# Substitutions in a minibinder against a PTS EIIA type-4 domain-containing protein

Target, a PTS EIIA type-4 domain-containing protein from Coriobacteriales (possibly a single domain of it): MNILLVSHGKLCEGVLDAYKMLFADAPNVSALSLTNDGVEDFRVRLDERLAALDGQGPILVMADLLGGTPYNEVYARLLEDPSRLRLVCGLNLPMLIEAGVMASATDDIDAVVQTAVSAGASGVCGAELPQEDGPEEEEDLF

Starting minibinder, 63 residues: SMTREEKKAAFRELLKLVAKVRQHGLAKMADRIALYLVDHYAGDDQELARELKQIYREDVPAQ

Co-folded model of the target and the binder:
Amino acid sequence: MNILLVSHGKLCEGVLDAYKMLFADAPNVSALSLTNDGVEDFRVRLDERLAALDGQGPILVMADLLGGTPYNEVYARLLEDPSRLRLVCGLNLPMLIEAGVMASATDDIDAVVQTAVSAGASGVCGAELPQEDGPEEEEDLF
Amino acid sequence: SMTREEKKAAFRELLKLVAKVRQHGLAKMADRIALYLVDHYAGDDQELARELKQIYREDVPAQ
């Protein structure tokens, strides 16, 4: 399973760089940035990248923003061939870490999509403020 | 169509990735990933789930 990160500017390259601090050997994760060269340049590079990944298992694409150009261009390709790829948005480092490990464990791309959405949402929080009666923690898993 | 022993071996291999997450101080994330992996390999097999959780505690200790 291959993971492709897409974003406005170098955001996705930064997330990939951070991911590689944990997992230095990650050839199945790559990035494609929308640059100031515009939408048509992005379309050409996207089609080349998707063609290069074809035949190597399912493709999970992680975009920065719902409804942005990177998202919309990938979504158009998903509609053309829904068996080829899946798409999530709201790319952050927790999403990539947890979904990346799951992508190594299973070929079930829909399960990996569910992991990505859950991890991405769970990774966003405000700092805990001091309180007189500290908040309860989640139950022991182990 | 994996055997019980093949599932345990695959789980241990993936715990090397989970250990890296924990080594970076991300204990809650490491536990959540381990749970995803336990659920993936064990499914409804409660005995195997318990065995995989024990393997996680032994191979990726909390401290």
């Amino acid at each position: 399973m291959n993971i492709l990160l897409v974003s406005h500017g170098k955001l996705c390259e930064g997330v990939l760089d951070a991911y590689k601090m944990l997992f230095a050997d990650a050839p199945n994760v790559s990035a494609l940035s929308l640059t100031n060269d515009g939408v048509e340049d992005f379309r050409v590079r996207l089609d080349e990248r998707l063609a290069a990944l074809d035949g190597q298992g399912p493709i999970l694409v992680m975009a920065d923003l719902l409804g942005g150009t990177p998202y919309n261009e990938v979504y158009a390709r998903l509609l053309e061939d829904p068996s080829r790829l899946r798409l999530v948005c709201g790319l952050n480092l927790p999403m990539l870490i947890e979904a990346g490990v799951m992508a190594s464990a299973t070929d079930d791309i829909d399960a990996v999509v569910q992991t990505a959405v859950s991890a991405g949402a769970s990774g966003v929080c405000g700092a805990e403020l001091p309180q007189e009666d500290g908040p309860e923690e989640e139950e022991d898993l182990f | 169509s994996m055997t019980r022993e093949e599932k345990k071996a695959a789980f241990r291999e993936l715990l090397k990735l989970v250990a890296k997450v924990r080594q970076h101080g991300l204990a809650k994330m490491a536990d959540r990933i381990a749970l995803y992996l336990v659920d993936h390999y064990a499914g409804d097999d409660q005995e195997l789930a318990r065995e995989l959780k024990q393997i996680y505690r032994e191979d990726v200790p909390a401290q």

The site is a largely helical, nonpolar surface that includes target L22, F23, I97, V101, M102 and A105, with the acidic E98 among them. Binder helix 1 lies against target L22, F23, V101, S104 and A105, while helix 2 covers the region around E98 and M102. Target L141 and F142, in a C-terminal loop, rest against helix 2, and F142 also meets helix 3.

All structures and binding outcomes here are computational predictions, and none comes from an experiment. Each mutant is built from and compared with the parent, the best design at that point. Substituted positions always belong to the binder.

## L to F at position 35

Binder L35, in helix 2, rests against target L141. Phenylalanine here is expected to leave affinity about the same, and the parent is kept. The ring finds no steady partner, which suggests that the leucine's contact with L141 contributes little.

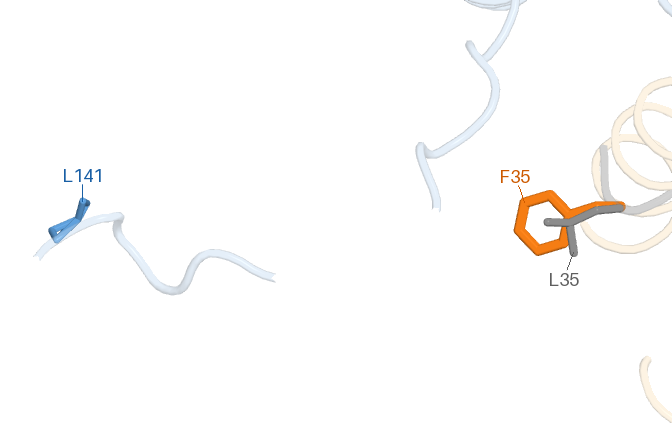
L to F at position 35 beside target L141, with the old side chain in gray, the new one in orange and the target in blue. Each close-up shows one of several predicted models, with close polar atoms joined by dashes; the description keeps to bonds found in a majority of the models.

## L to S at position 17

Serine replaces a helix 1 leucine that touches target F23 and V101. The mutant is a comparable predicted binder and is not carried forward. Binder S17 reaches the same residues despite being small and polar, so a large hydrophobic side chain appears unnecessary here.

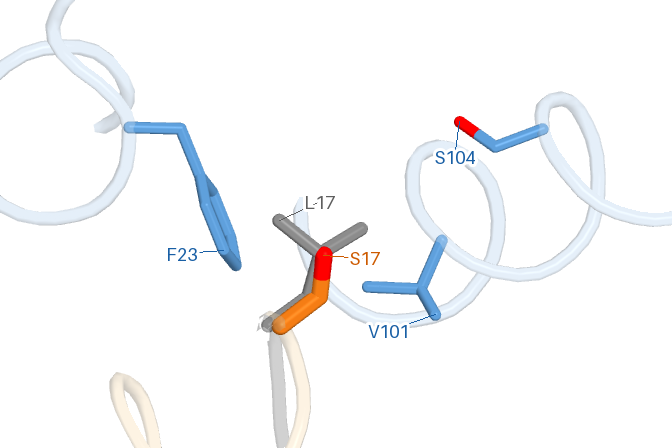
L to S at position 17, with target F23, V101 and S104.

## L to R at position 35 and Y to W at position 56

Binder L35 and Y56 contact target L141 and F142, respectively. Introducing arginine and tryptophan is expected to reduce affinity, so the parent stands. Neither new side chain holds the target steadily. Binder D31 also loses F142, and binder Y36 loses its packing and hydrogen bond with target E98. The larger residues may disturb the fit around helix 2, but their separate effects are unknown.

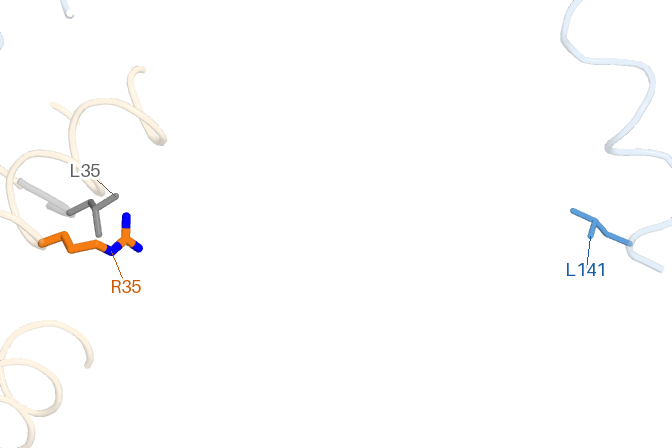
L to R at position 35, with target L141.

## L to Y at position 14 and R to E at position 32

Tyrosine replaces the leucine lying against target S104 and A105, and glutamate replaces the arginine that forms a salt bridge with target E98. This mutant is expected to be a much weaker binder and is dropped. It cannot be placed reliably on the target. Repulsion between binder E32 and target E98 is a plausible cause, although the bulky tyrosine may also contribute.

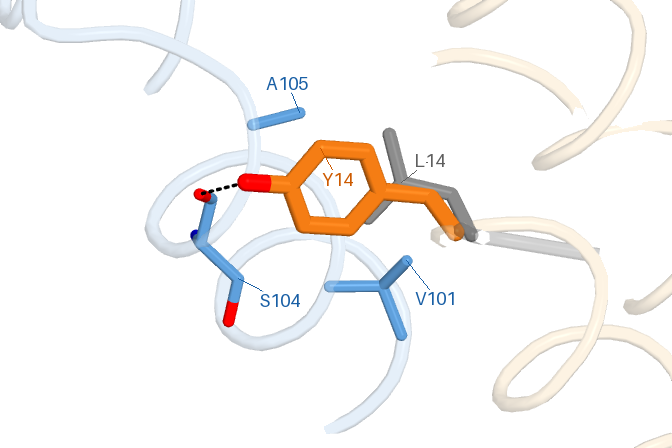
L to Y at position 14, with target V101, S104 and A105.

## A to Q at position 34

Binder A34, in helix 2, touches target F142. With glutamine in its place, predicted affinity is essentially unchanged and the parent remains. Q34 makes no lasting contact, and binder D31 and Y56 lose F142 as well. Packing against this loop residue therefore seems at least partly dispensable.

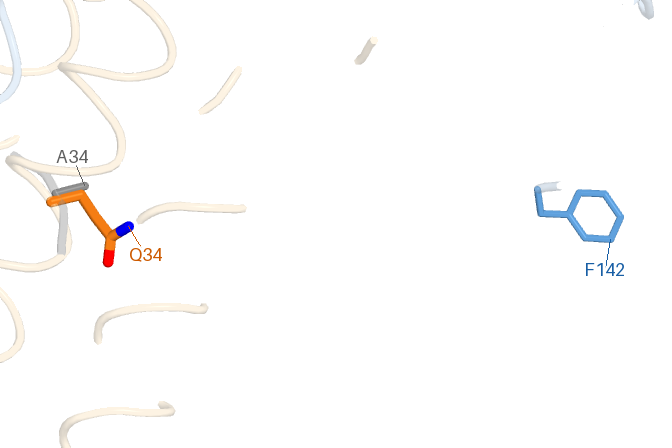
A to Q at position 34, with target F142.

## K to M at position 20 and Y to V at position 56

Binder K20 lies along target F23, and Y56, in helix 3, meets target F142. Methionine and valine at these positions give a far poorer predicted binder, which is set aside. No dependable binding arrangement emerges, so contacts cannot show whether the lost charge, the lost ring or the combination is responsible.

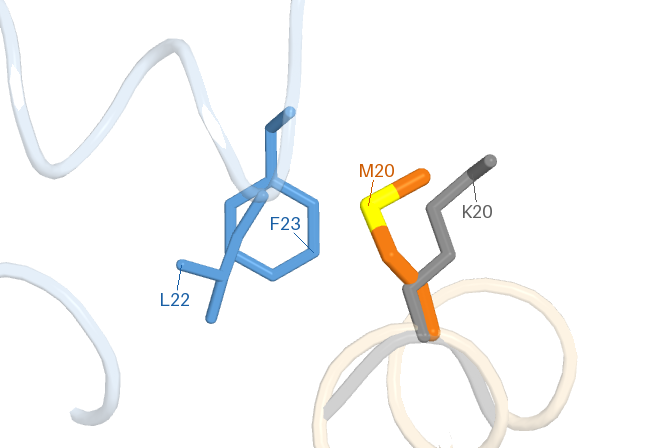
K to M at position 20, with the mutant overlaid on the parent's pose near target L22 and F23.

## V to A at position 21 and K to Q at position 53

These substitutions shorten a valine that touches target F23 and neutralize a lysine that touches target F142. The pair is expected to reduce affinity and is not retained. The mutant's placement on the target is uncertain. Thinner packing against F23 could be the cause, but so could the change in helix 3.

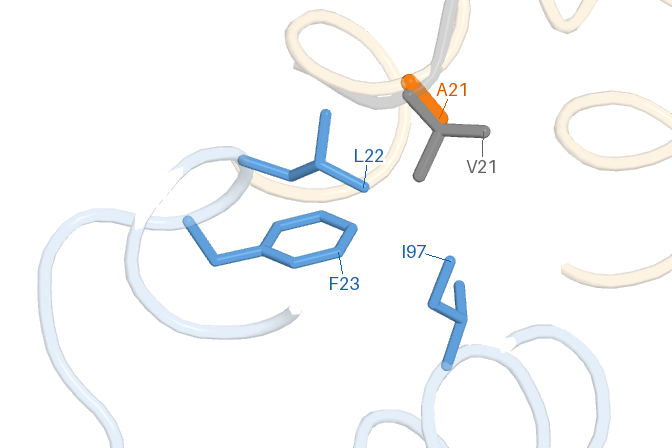
V to A at position 21, with target L22, F23 and I97.

## L to M at position 17 and R to Y at position 32

In the parent, L17 contacts target F23 and V101, and R32 pairs with target E98. The mutant carrying methionine and tyrosine is expected to be a weaker binder, leaving the parent in place. M17 preserves the leucine's contacts, whereas Y32 has no stable partner and binder Y36 no longer touches or hydrogen-bonds to E98. Since position 17 tolerates serine, the lost salt bridge is the likelier explanation, though it is not tested alone.

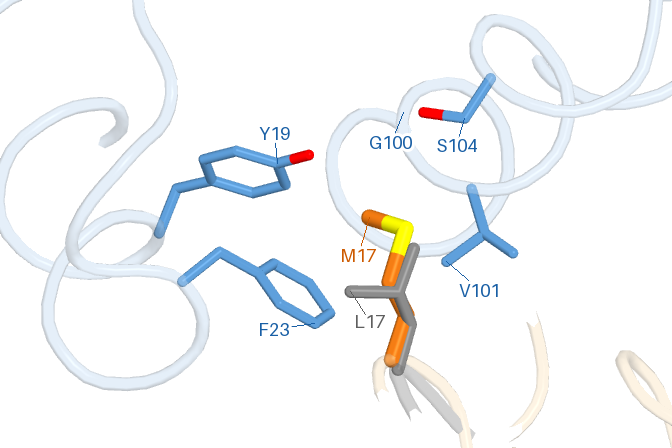
L to M at position 17, with target Y19, F23, G100, V101 and S104.

## Y to H at position 36

Binder Y36 hydrogen-bonds to target E98 and sits against E98, M102 and T115. Histidine makes little difference to predicted affinity and is not adopted. H36 keeps only M102, but binder R32 gains packing with E98 and a hydrogen bond to target S118, and binder L37 reaches M102. These neighbors may make up for what the smaller ring gives up.

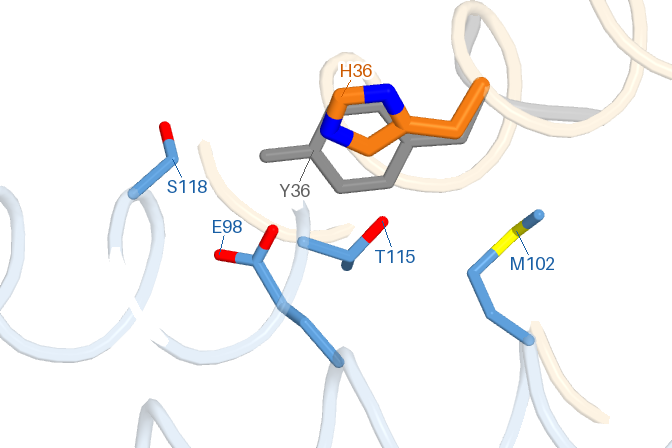
Y to H at position 36, with target E98, M102, T115 and S118.

## K to L at position 20 and Y to F at position 56

Leucine replaces the lysine beside target F23, and phenylalanine replaces the tyrosine beside target F142. Together they are expected to reduce affinity sharply, and neither is kept. The mutant has no well-defined position on the target. Position 56 loses only a hydroxyl, which casts some suspicion on leucine at position 20, but there are no reliable contacts to settle the matter.

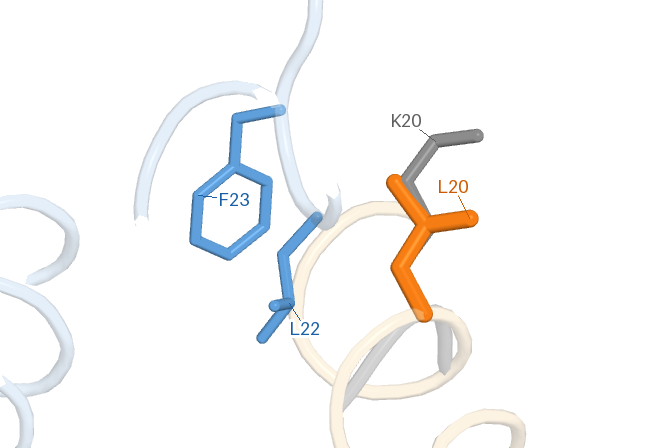
K to L at position 20, with the mutant overlaid on the parent's pose near target L22 and F23.

## Y to R at position 36

Arginine replaces the tyrosine that hydrogen-bonds to target E98 and touches M102 and T115. The substitution is expected to enhance affinity, and this mutant becomes the parent. R36 lies along target M102 and T115 and hydrogen-bonds to S118, while binder L37 gains contact with M102. Arginine probably suits this surface because its long aliphatic stem preserves packing while its guanidinium group reaches a polar partner.

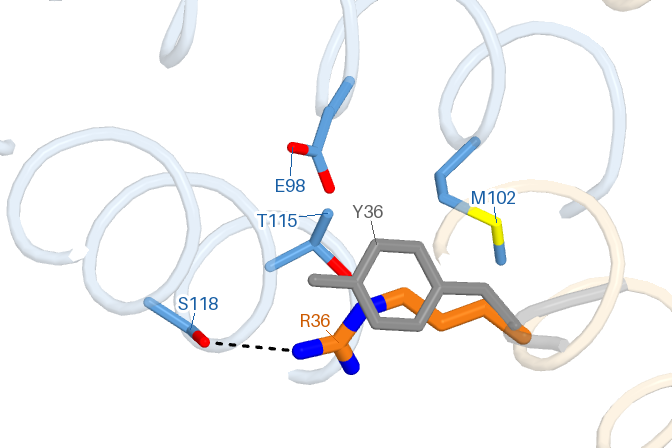
Y to R at position 36, with target E98, M102, T115 and S118.

## L to Q at position 14 and P to A at position 61

Binder L14 touches target S104 and A105, whereas P61, in a loop, has no consistent target contact. With glutamine and alanine, the mutant is expected to bind about as well as the parent, which is retained. Q14 hydrogen-bonds to S104 and still meets A105, and A61 remains unengaged. Binder D31, A34 and K53 lose target F142. The gains and losses may cancel, or each may be minor.

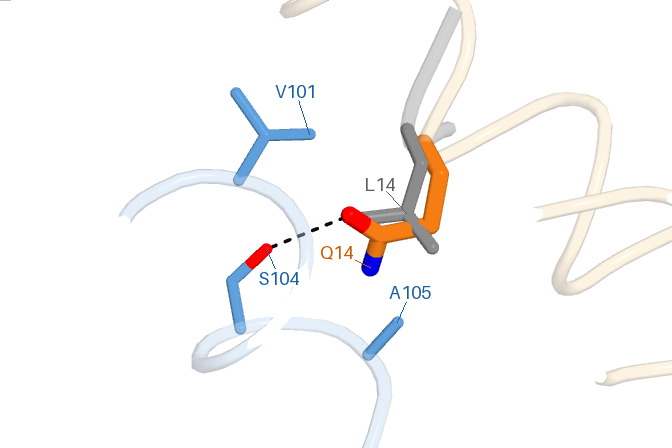
L to Q at position 14, with target V101, S104 and A105.

## K to R at position 20 and K to Q at position 28

In the current parent, K20 rests on target F23 and K28 forms a salt bridge with target E138. Changing them to arginine and glutamine yields a similar predicted binder, and neither substitution is carried forward. R20 keeps F23 and adds a hydrogen bond to the backbone of target L22, while Q28 loses the salt bridge. Either the new bond compensates, or the ion pair with the loop is perhaps worth little.

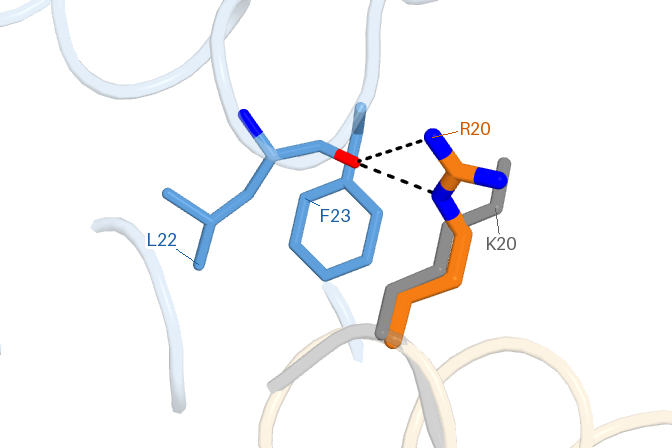
K to R at position 20, with target L22 and F23.

## L to K at position 14 and H to N at position 40

Lysine replaces the leucine next to target S104 and A105. Asparagine replaces a histidine that hydrogen-bonds to the backbone of target A105 and touches T106. The result is a better predicted binder and becomes the parent.

K14 retains the leucine's packing and adds a hydrogen bond to the S104 backbone. N40 keeps the bond to A105 but releases T106, and binder R36 gains a hydrogen bond to target T115. Added polar contacts, including the one near the end of the target helix, may explain the gain, although neither substitution can be credited alone.

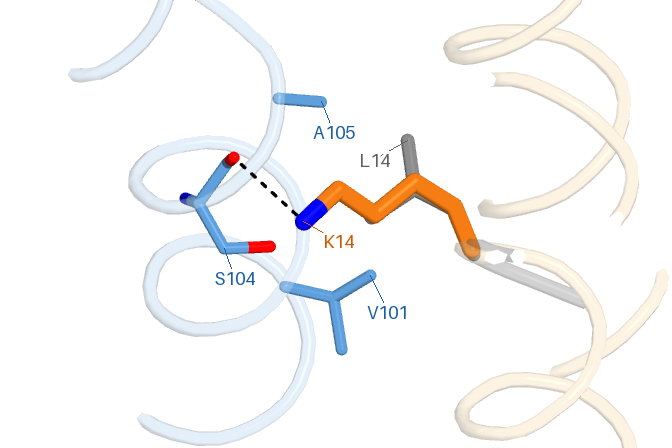
L to K at position 14, with target V101, S104 and A105.

## D to F at position 31

Binder D31, in helix 2, contacts target F142. Phenylalanine is expected to have little effect on affinity, so the parent is unchanged. F31 spreads across target D140, L141 and F142. This broader contact may bring no benefit because the terminal loop is mobile and costly to hold in place.

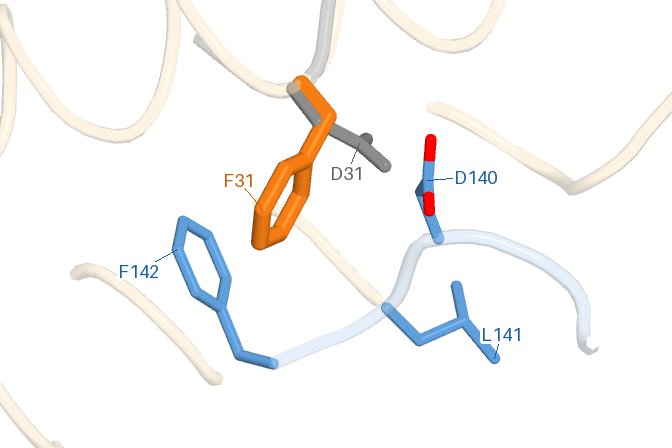
D to F at position 31, with target D140, L141 and F142.

## K to M at position 14 and L to K at position 17

Binder K14 touches target S104 and A105 and bonds to the S104 backbone, while L17 lies against target F23 and V101. With methionine and lysine, respectively, the mutant is expected to be a stronger binder, and it takes over as the parent.

M14 gives up the hydrogen bond but extends its packing to V101. K17 maintains the leucine's contacts, presumably through its aliphatic stem. The flexible methionine may cover the nonpolar surface more fully, but moving the positive charge along helix 1 could also matter.

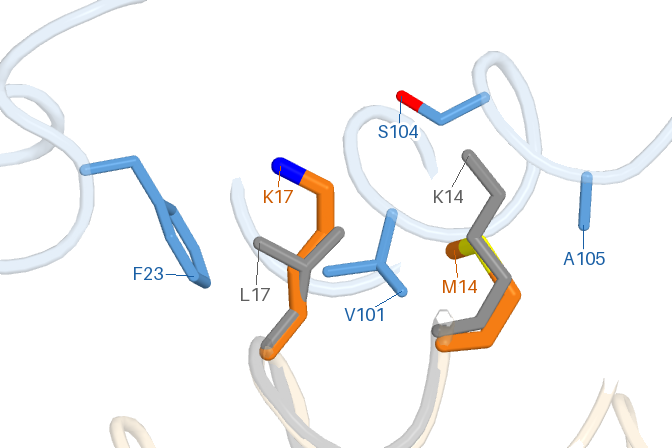
K to M at position 14 and L to K at position 17, with target F23, V101, S104 and A105.

## Y to L at position 41 and K to A at position 53

Binder Y41 only grazes target A105, and K53 is now just as marginal against target F142. Leucine and alanine here are expected to reduce affinity greatly, and the mutant is discarded. Neither new residue engages the target steadily. Binder M14 loses target V101 and S104, and binder N40 loses its bond to the A105 backbone. These indirect losses suggest that one or both original residues help position the binder's helices.

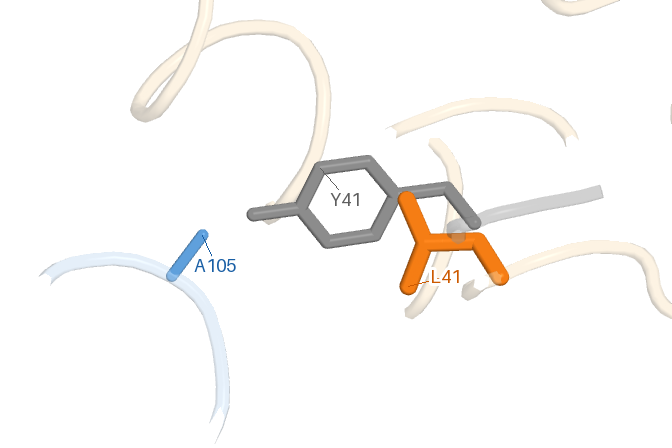
Y to L at position 41, with target A105.

## K to I at position 20 and Y to E at position 56

Isoleucine replaces the lysine on target F23, and glutamate replaces the tyrosine on target F142. Predicted affinity stays about level, and the parent is kept. I20 touches target L22 as well as F23, while E56 has no persistent partner. The contacts do not explain why this pair is tolerated when the earlier pairs at these positions are not.

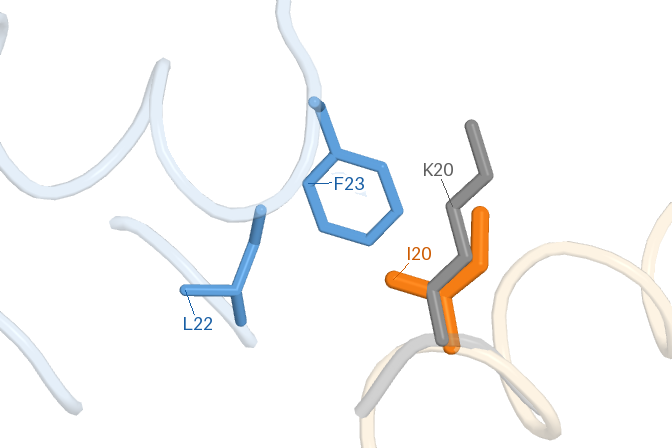
K to I at position 20, with target L22 and F23.

## The final design and what the predictions favor

The best design carries L to M at position 14, L to K at position 17, Y to R at position 36 and H to N at position 40. It is expected to be a much stronger binder than the starting design, and its interface is modelled with confidence.

Final sequence: SMTREEKKAAFREMLKKVAKVRQHGLAKMADRIALRLVDNYAGDDQELARELKQIYREDVPAQ

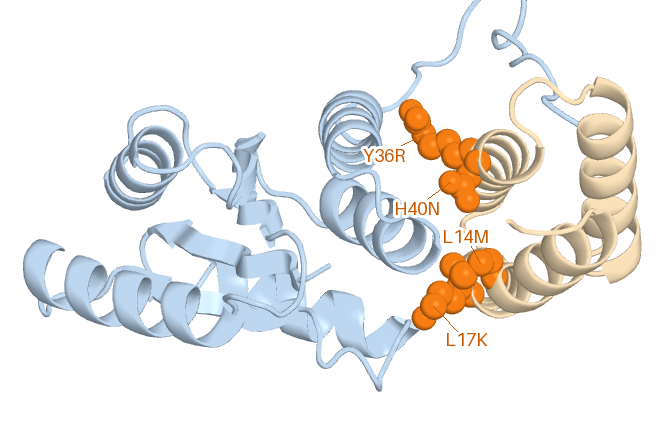
The final complex, with the target in pale blue, the binder in pale orange and the side chains that differ from the start as orange spheres.

The predictions favor a binder anchored on the target's helical surface. The clearest preference is for arginine at binder position 36, which lies across target M102 and T115 and hydrogen-bonds to T115 and S118. Binder R32 appears worth keeping opposite target E98, with M29, I33 and L37 supplying nonpolar packing nearby. At position 40, asparagine and histidine both provide a hydrogen bond to the backbone of target A105.

On helix 1, the favored combination is methionine at position 14, against target V101, S104 and A105, with lysine at the fairly tolerant position 17, against F23 and V101. Binder K20 and H24 extend this face over target F23 and L22. Lysine at position 20 and tyrosine at position 56 are not indispensable, but changing them together is risky.

Extra packing on the target's terminal loop brings no predicted benefit. The predictions argue against removing the charge at binder position 32 and call for caution in replacing binder V21, Y41 or K53, although each of these warnings rests on paired substitutions.